Nanobody variants against a PqqD family protein

The target is a PqqD family protein from Aquirufa.

Target sequence: MNYIFNEERVLLTQLGEEGVLYDIQTNEYFTLNETLFIIVDGIKNGLTLTEIGEVLMNQYDIDKELCHQEMTKGIQQLLEKDIISEQKNA

Starting nanobody, numbered sequentially along the chain: QWQLVESGGGLVQAGGSLRLSCTASGFPIRFHIMGWYRQTAGNEREWVAFISSRGKTTYADSVKGRFTISRDNAKNTVYLQMNSLKPEDTAVYYCAAIDPRRNFKSWGQGTPVTVSS

Backbone model:
């Protein structure tokens, strides 16, 4: 499953290890904890979910199962707020 | 200027073994996640294995038990030991380095592996 960052709608700003998103359409701010920032920034930089998972496991020294749970939770939140989208089929 | 250079590819009979090497130049790999990918003609690159900066390894299901990734930070080199090779392992193998502090991935040039039946 591939995702894209909706950069025409949201602006991503890093604040230390965390981040802030500004939604241009709704004029609202959304704070990103360190985990969500790594996920969004990884998607923006073209990393796959597998690669982002390796970054998270490297950063937090967590096992694969916990990493998968946190990534699934994070991806769901980002989709619900339209920060990311699923890549369309050809 | 930095780069990743793979070596050790070649032609091997099914059931055989190869050891791939990837040496980085221009900076140390000590803080990077290192990995191997492979690509067949007409397909996207497929992930094969990762080794974290602390030595923790992960593998694609298709290679578990047959392939072993390792790293030698002093030689700035990562290895892929490929055993019990199958014709479906035929591909160009690419080394990759992920800088987890920048969320950035870089590639080597690739080394071809052909496994004959």
């Amino acid at each position: 499953m591939n995702y894209i960052f909706n950069e025409e709608r949201v602006l991503l700003t890093q604040l230390g290890e965390e981040g802030v998103l500004y939604d241009i359409q709704t004029n609202e701010y959304f704070t990103l904890n360190e985990t969500l920032f790594i996920i969004v920034d990884g998607i923006k930089n073209g990393l796959t979910l597998t690669e982002i998972g390796e970054v998270l496991m490297n950063q937090y020294d967590i096992d694969k199962e916990l990493c998968h749970q946190e990534m699934t939770k994070g991806i769901q939140q980002l989709l619900e707020k339209d920060i990311i989208s699923e890549q369309k089929n050809a | 200027q930095w780069q990743l250079v793979e070596s050790g590819g070649g032609l091997v009979q099914a059931g055989g073994s190869l050891r791939l090497s990837c040496t980085a130049s221009g900076f140390p790999i000590r803080f990077h996640i290192m990995g191997w990918y492979r690509q067949t003609a007409g397909n996207e690159r497929e992930w094969v294995a990762f080794i974290s900066s602390r030595g923790k390894t992960t593998y694609a299901d298709s290679v578990k038990g047959r392939f072993t990734i390792s790293r030698d930070n002093a030689k700035n080199t990562v290895y892929l030991q490929m055993n019990s090779l199958k014709p479906e392992d035929t591909a160009v193998y690419y080394c990759a380095a992920i800088d987890p502090r920048r969320n950035f991935k870089s590639w080597g040039q690739g080394t071809p592996v052909t496994v004959s039946s």

All structures and outcomes here are computed predictions, and none has been checked by experiment.

1. The first mutant changes the binder's S to G at position 52, in CDR2, and N to D at position 103, in CDR3. Predicted binding is sharply down. S52 only grazes target N58, whereas N103 hydrogen-bonds to target D41, N45 and the backbone of I38. The mutant has no reliable bound structure. An acid beside target D41 may be repelled, but the glycine could also be responsible.

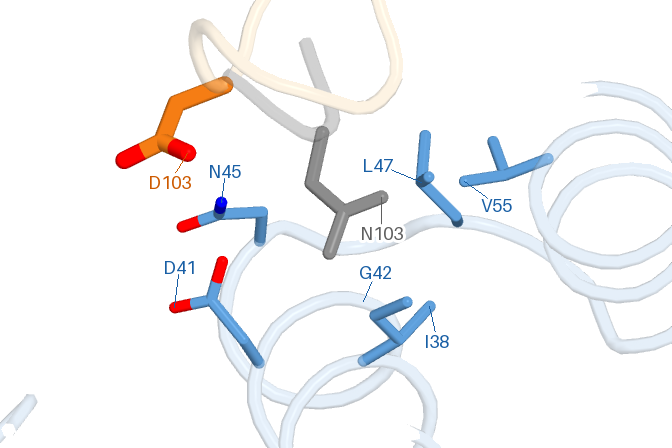
N to D at position 103, overlaid on the earlier design's pose, with the old side chain gray, the new one orange and target residues including I38, D41 and N45 blue. Dashes in these pictures mark polar contacts in a single prediction; a bond that most other predictions lack is treated as absent in the text.

2. With T to D at position 58, in CDR2, the nanobody is predicted to be a better binder. The threonine hydrogen-bonds to target E54. The aspartate instead rests against target E54 and K64 and forms a salt bridge with that lysine. Reaching the lysine seems to outweigh having two acids close together. This mutant becomes the running best.

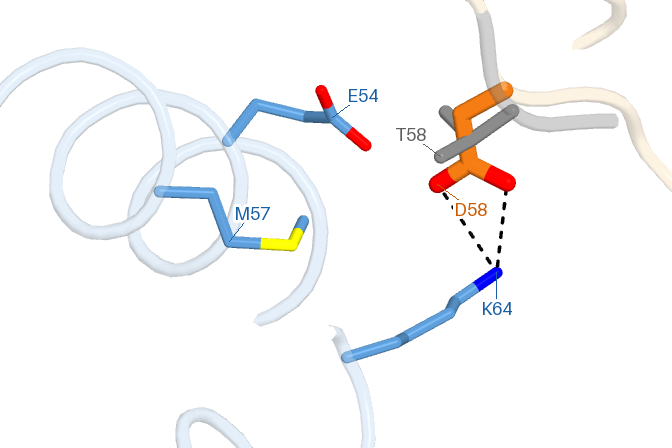
T to D at position 58, with target E54, M57 and K64.

3. The complex bearing P to W at binder position 100, in CDR3, is expected to be far looser than with the running best. The proline lies against target V55, and the mutant cannot be placed with confidence. The large indole may fit poorly here, or the loop may depend on proline's rigidity.

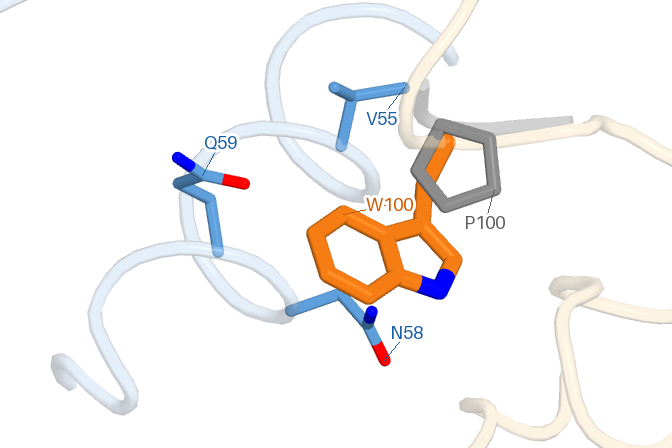
P to W at position 100, with target V55, N58 and Q59.

4. For I to N at position 33, in CDR1, the prediction is that binding falls steeply. The isoleucine sits against target E54, V55 and N58 on a helix. No dependable complex emerges with asparagine, which is similar in size but polar, suggesting that this spot needs a hydrophobic surface.

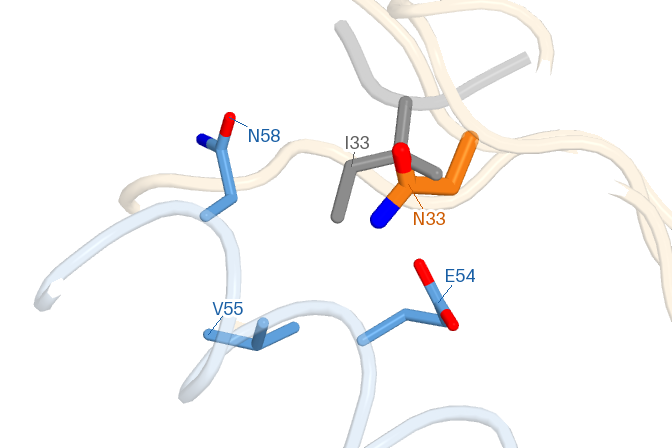
I to N at position 33, with target E54, V55 and N58.

5. With I to P at position 33 and R to K at position 54, in CDR2, the nanobody is modelled as a much poorer binder. In the running best, I33 covers the target helix and R54 hydrogen-bonds to the backbone of target N58. The mutant's binding mode is unresolved. Proline could distort CDR1, though the two substitutions are not tested separately.

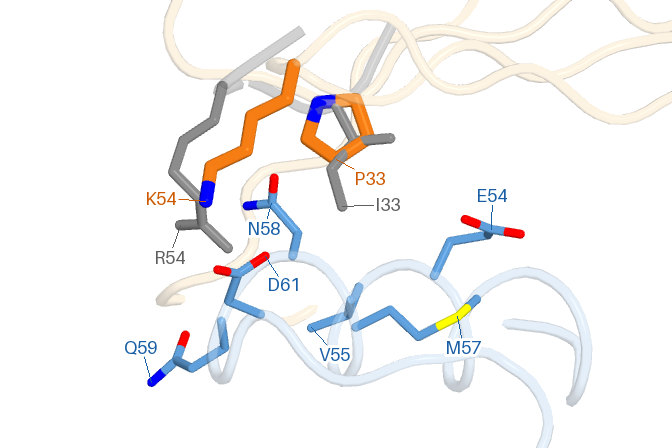
I to P at position 33 and R to K at position 54, with target V55, N58 and D61.

6. The complex with I to R at binder position 98, in CDR3, is predicted to be much looser. The isoleucine leans on target E51, and the mutant finds no convincing position on the target. Although arginine could in principle pair with that glutamate, there may be too little room for a long, charged side chain.

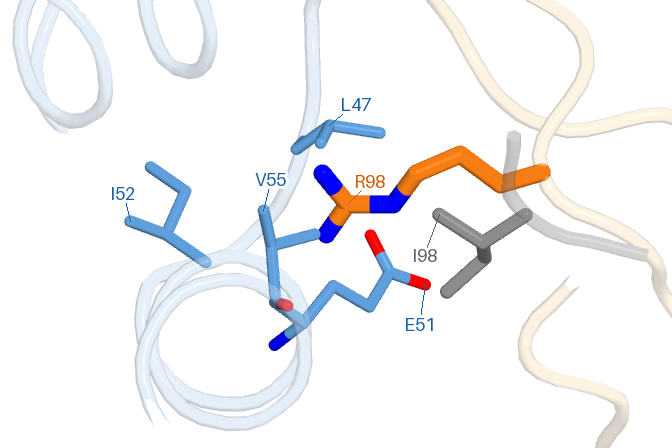
I to R at position 98, overlaid on the earlier design's pose, with target L47, E51 and V55.

7. For S to T at position 53, in CDR2, with K to R at position 105, in CDR3, computed binding is strongly up. T53 keeps serine's hydrogen bonds to target N58 and adds packing against it. R105 keeps lysine's salt bridge to target E51, while also touching target L47 and hydrogen-bonding to the backbone of G46. Elsewhere, binder I33 loses contact with target E54, and binder N103 loses its bond to target I38. Either the added methyl or the broader guanidinium could explain the gain, and both substitutions enter the running best.

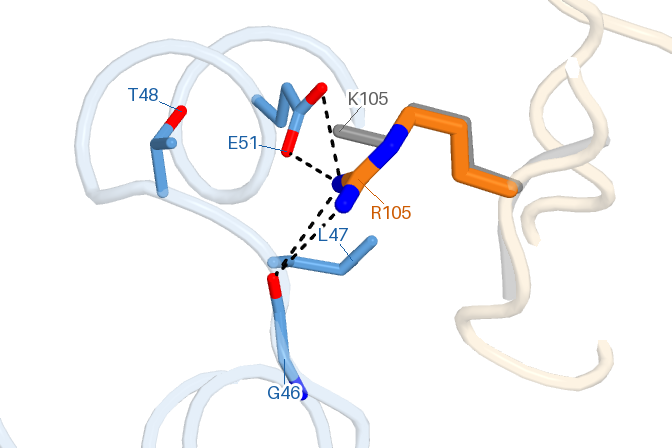
K to R at position 105, with target G46, L47, T48 and E51.

8. With P to W at position 100 installed on this new background, the nanobody is expected to be an inferior binder. Proline now only brushes target V55 and N58. Tryptophan lies against target V55 and Q59, and the contacts lost in the previous mutant return. These additions do not explain the decline, but both tests of this substitution fit a role for proline in shaping the loop.

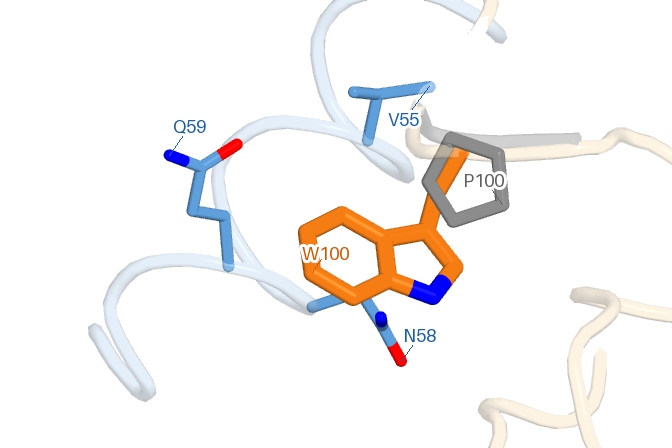
P to W at position 100, beside target V55, N58 and Q59.

9. The complex bearing R to K at binder position 54 and N to H at position 103 is predicted to be tighter than with the running best. R54 forms a salt bridge with target D61 and bonds to the backbone of target N58, whereas K54 holds no lasting contact. H103 keeps the hydrogen bonds to target D41 and N45, and its packing shifts from target G42 and L47 to F37, I38 and D41. The ring is a plausible source of the gain, but its effect is not isolated. Both substitutions are carried forward.

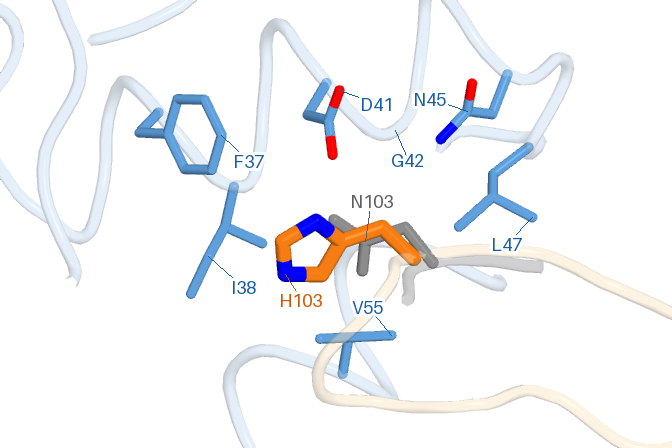
N to H at position 103, with target F37, I38, D41 and N45.

10. For H to W at position 103, modelled binding is far down. Tryptophan still hydrogen-bonds to target D41 and spreads onto G42, L47 and V55. However, it leaves target F37, and the binder backbone at positions 102 and 103 no longer bonds to target N45. The larger ring probably displaces the loop.

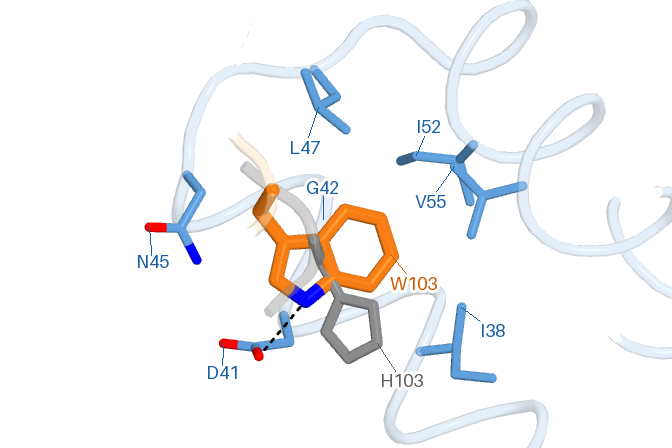
H to W at position 103, with target D41, N45, L47 and V55.

11. With H to I at position 103, the nanobody is predicted to be a weaker binder. Isoleucine retains packing against target I38 and D41 and the backbone bond to target N45. It gives up the contact with target F37 and cannot hydrogen-bond to D41 through its side chain, so hydrophobic bulk alone appears not to replace histidine.

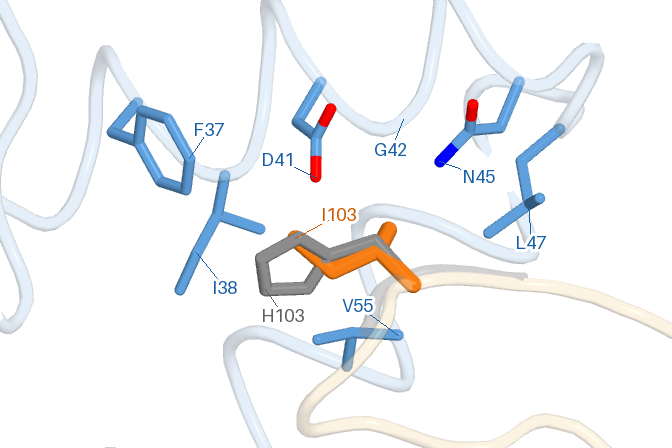
H to I at position 103, with target F37, I38, D41 and N45.

12. The complex with I to N at binder position 98 is computed to be far looser. Isoleucine presses against target E51, while asparagine yields no trustworthy bound arrangement. Since a compact polar residue fares badly as well as a long charged one, the position probably needs a nonpolar side chain.

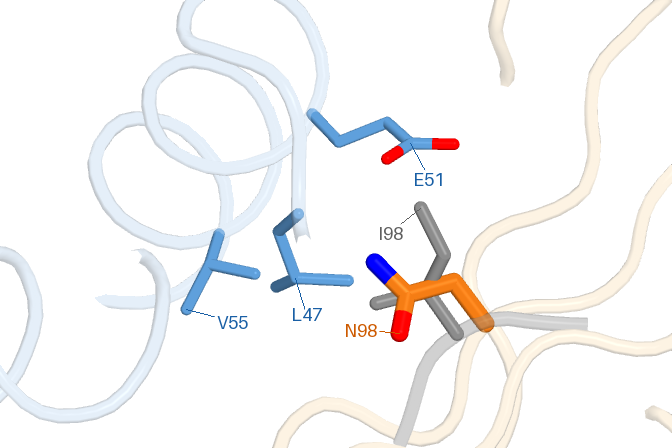
I to N at position 98, with target L47, E51 and V55.

13. For S to K at position 52 with D to Y at position 58, predicted binding drops heavily. Binder S52 scarcely meets target N58, and binder D58 pairs with target K64. The mutant's placement is too uncertain to assign contacts. Both new side chains are larger, and either could crowd CDR2 against the target helix.

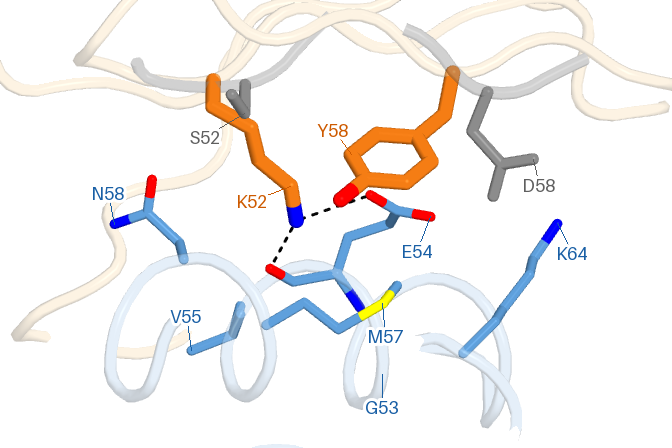
S to K at position 52 and D to Y at position 58, with target E54, M57, N58 and K64.

14. With D to N at position 58, the nanobody is expected to be a roughly equivalent binder. The amide hydrogen-bonds to target E54 and K64, removing both the salt bridge and the close pairing of acids. The binder's own K64 also comes near target K64. These effects may cancel, suggesting that reaching the target lysine matters more than carrying a charge. The running best keeps D58.

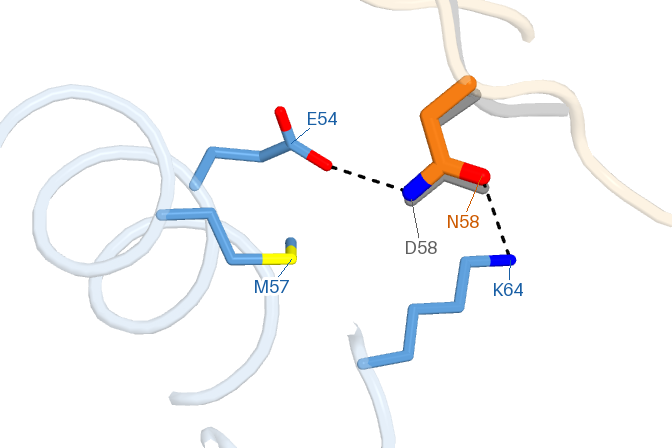
D to N at position 58, with target E54, M57 and K64.

15. The complex bearing K to R at binder position 56, in CDR2, is predicted to be about as tight as with the running best. Lysine only skims target I62. Arginine forms a salt bridge with target E54, but binder D58 stops packing against that glutamate. The exchange appears to be even, and K56 stays.

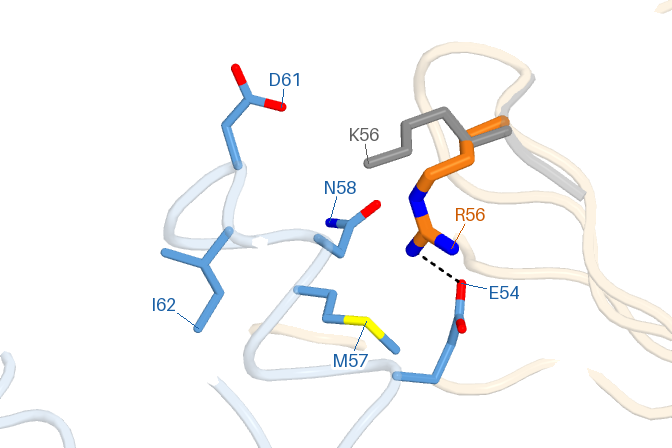
K to R at position 56, with target E54, D61 and I62.

16. For F to K at framework position 50, computed binding is down. Both side chains lie against target E54, and lysine adds a salt bridge to it. However, binder W47 loses target T50, and binder D58 loses its packing against target E54. The aromatic ring may support its neighbours in a way that a flexible lysine cannot.

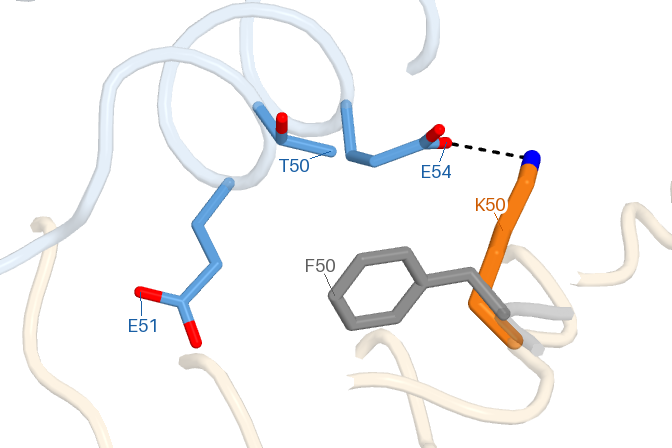
F to K at position 50, with target T50, E51 and E54.

17. With F to T at position 104, in CDR3, the nanobody is predicted to be a superior binder. Phenylalanine makes only glancing contact with target N45 and L47, whereas threonine settles against N45. A small polar side chain may suit this polar neighbour better than a little-used ring. The substitution joins the running best.

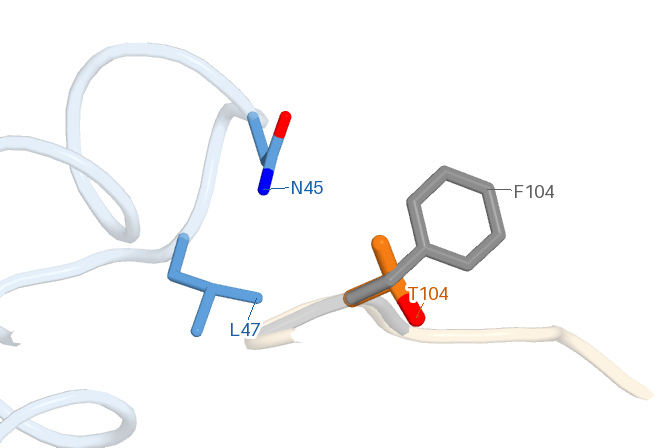
F to T at position 104, with target N45 and L47.

The best design overall is mutant 17, which is predicted to bind far better than the start. It differs from the start in carrying T53, K54, D58, H103, T104 and R105.

Final sequence: QWQLVESGGGLVQAGGSLRLSCTASGFPIRFHIMGWYRQTAGNEREWVAFISTKGKTDYADSVKGRFTISRDNAKNTVYLQMNSLKPEDTAVYYCAAIDPRRHTRSWGQGTPVTVSS

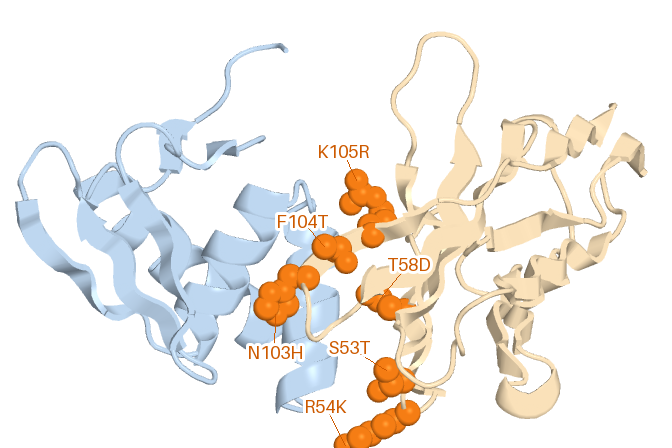
The whole final complex, with the target pale blue, the binder pale orange and the side chains that differ from the start as orange spheres.

The predictions favor a binder that covers the target helix bearing E51, E54, V55 and N58 with hydrophobic side chains: isoleucine at binder positions 33 and 98 and phenylalanine at 50. Binder Y37 and W47 also meet this helix, but are never varied. Around that core, the favored residues are polar. Binder position 58 takes aspartate or asparagine to reach target K64, and T53 and R105, favored as a pair, engage target N58 and E51 respectively.

In CDR3, the predictions prefer proline at 100, threonine at 104 and histidine at 103, where a modest polar ring can touch target F37 and bond to D41 while the backbone holds N45. They disfavor tryptophan at 100 or 103, isoleucine at 103, and polar or charged replacements in the hydrophobic core, even where a nearby target glutamate offers a salt bridge.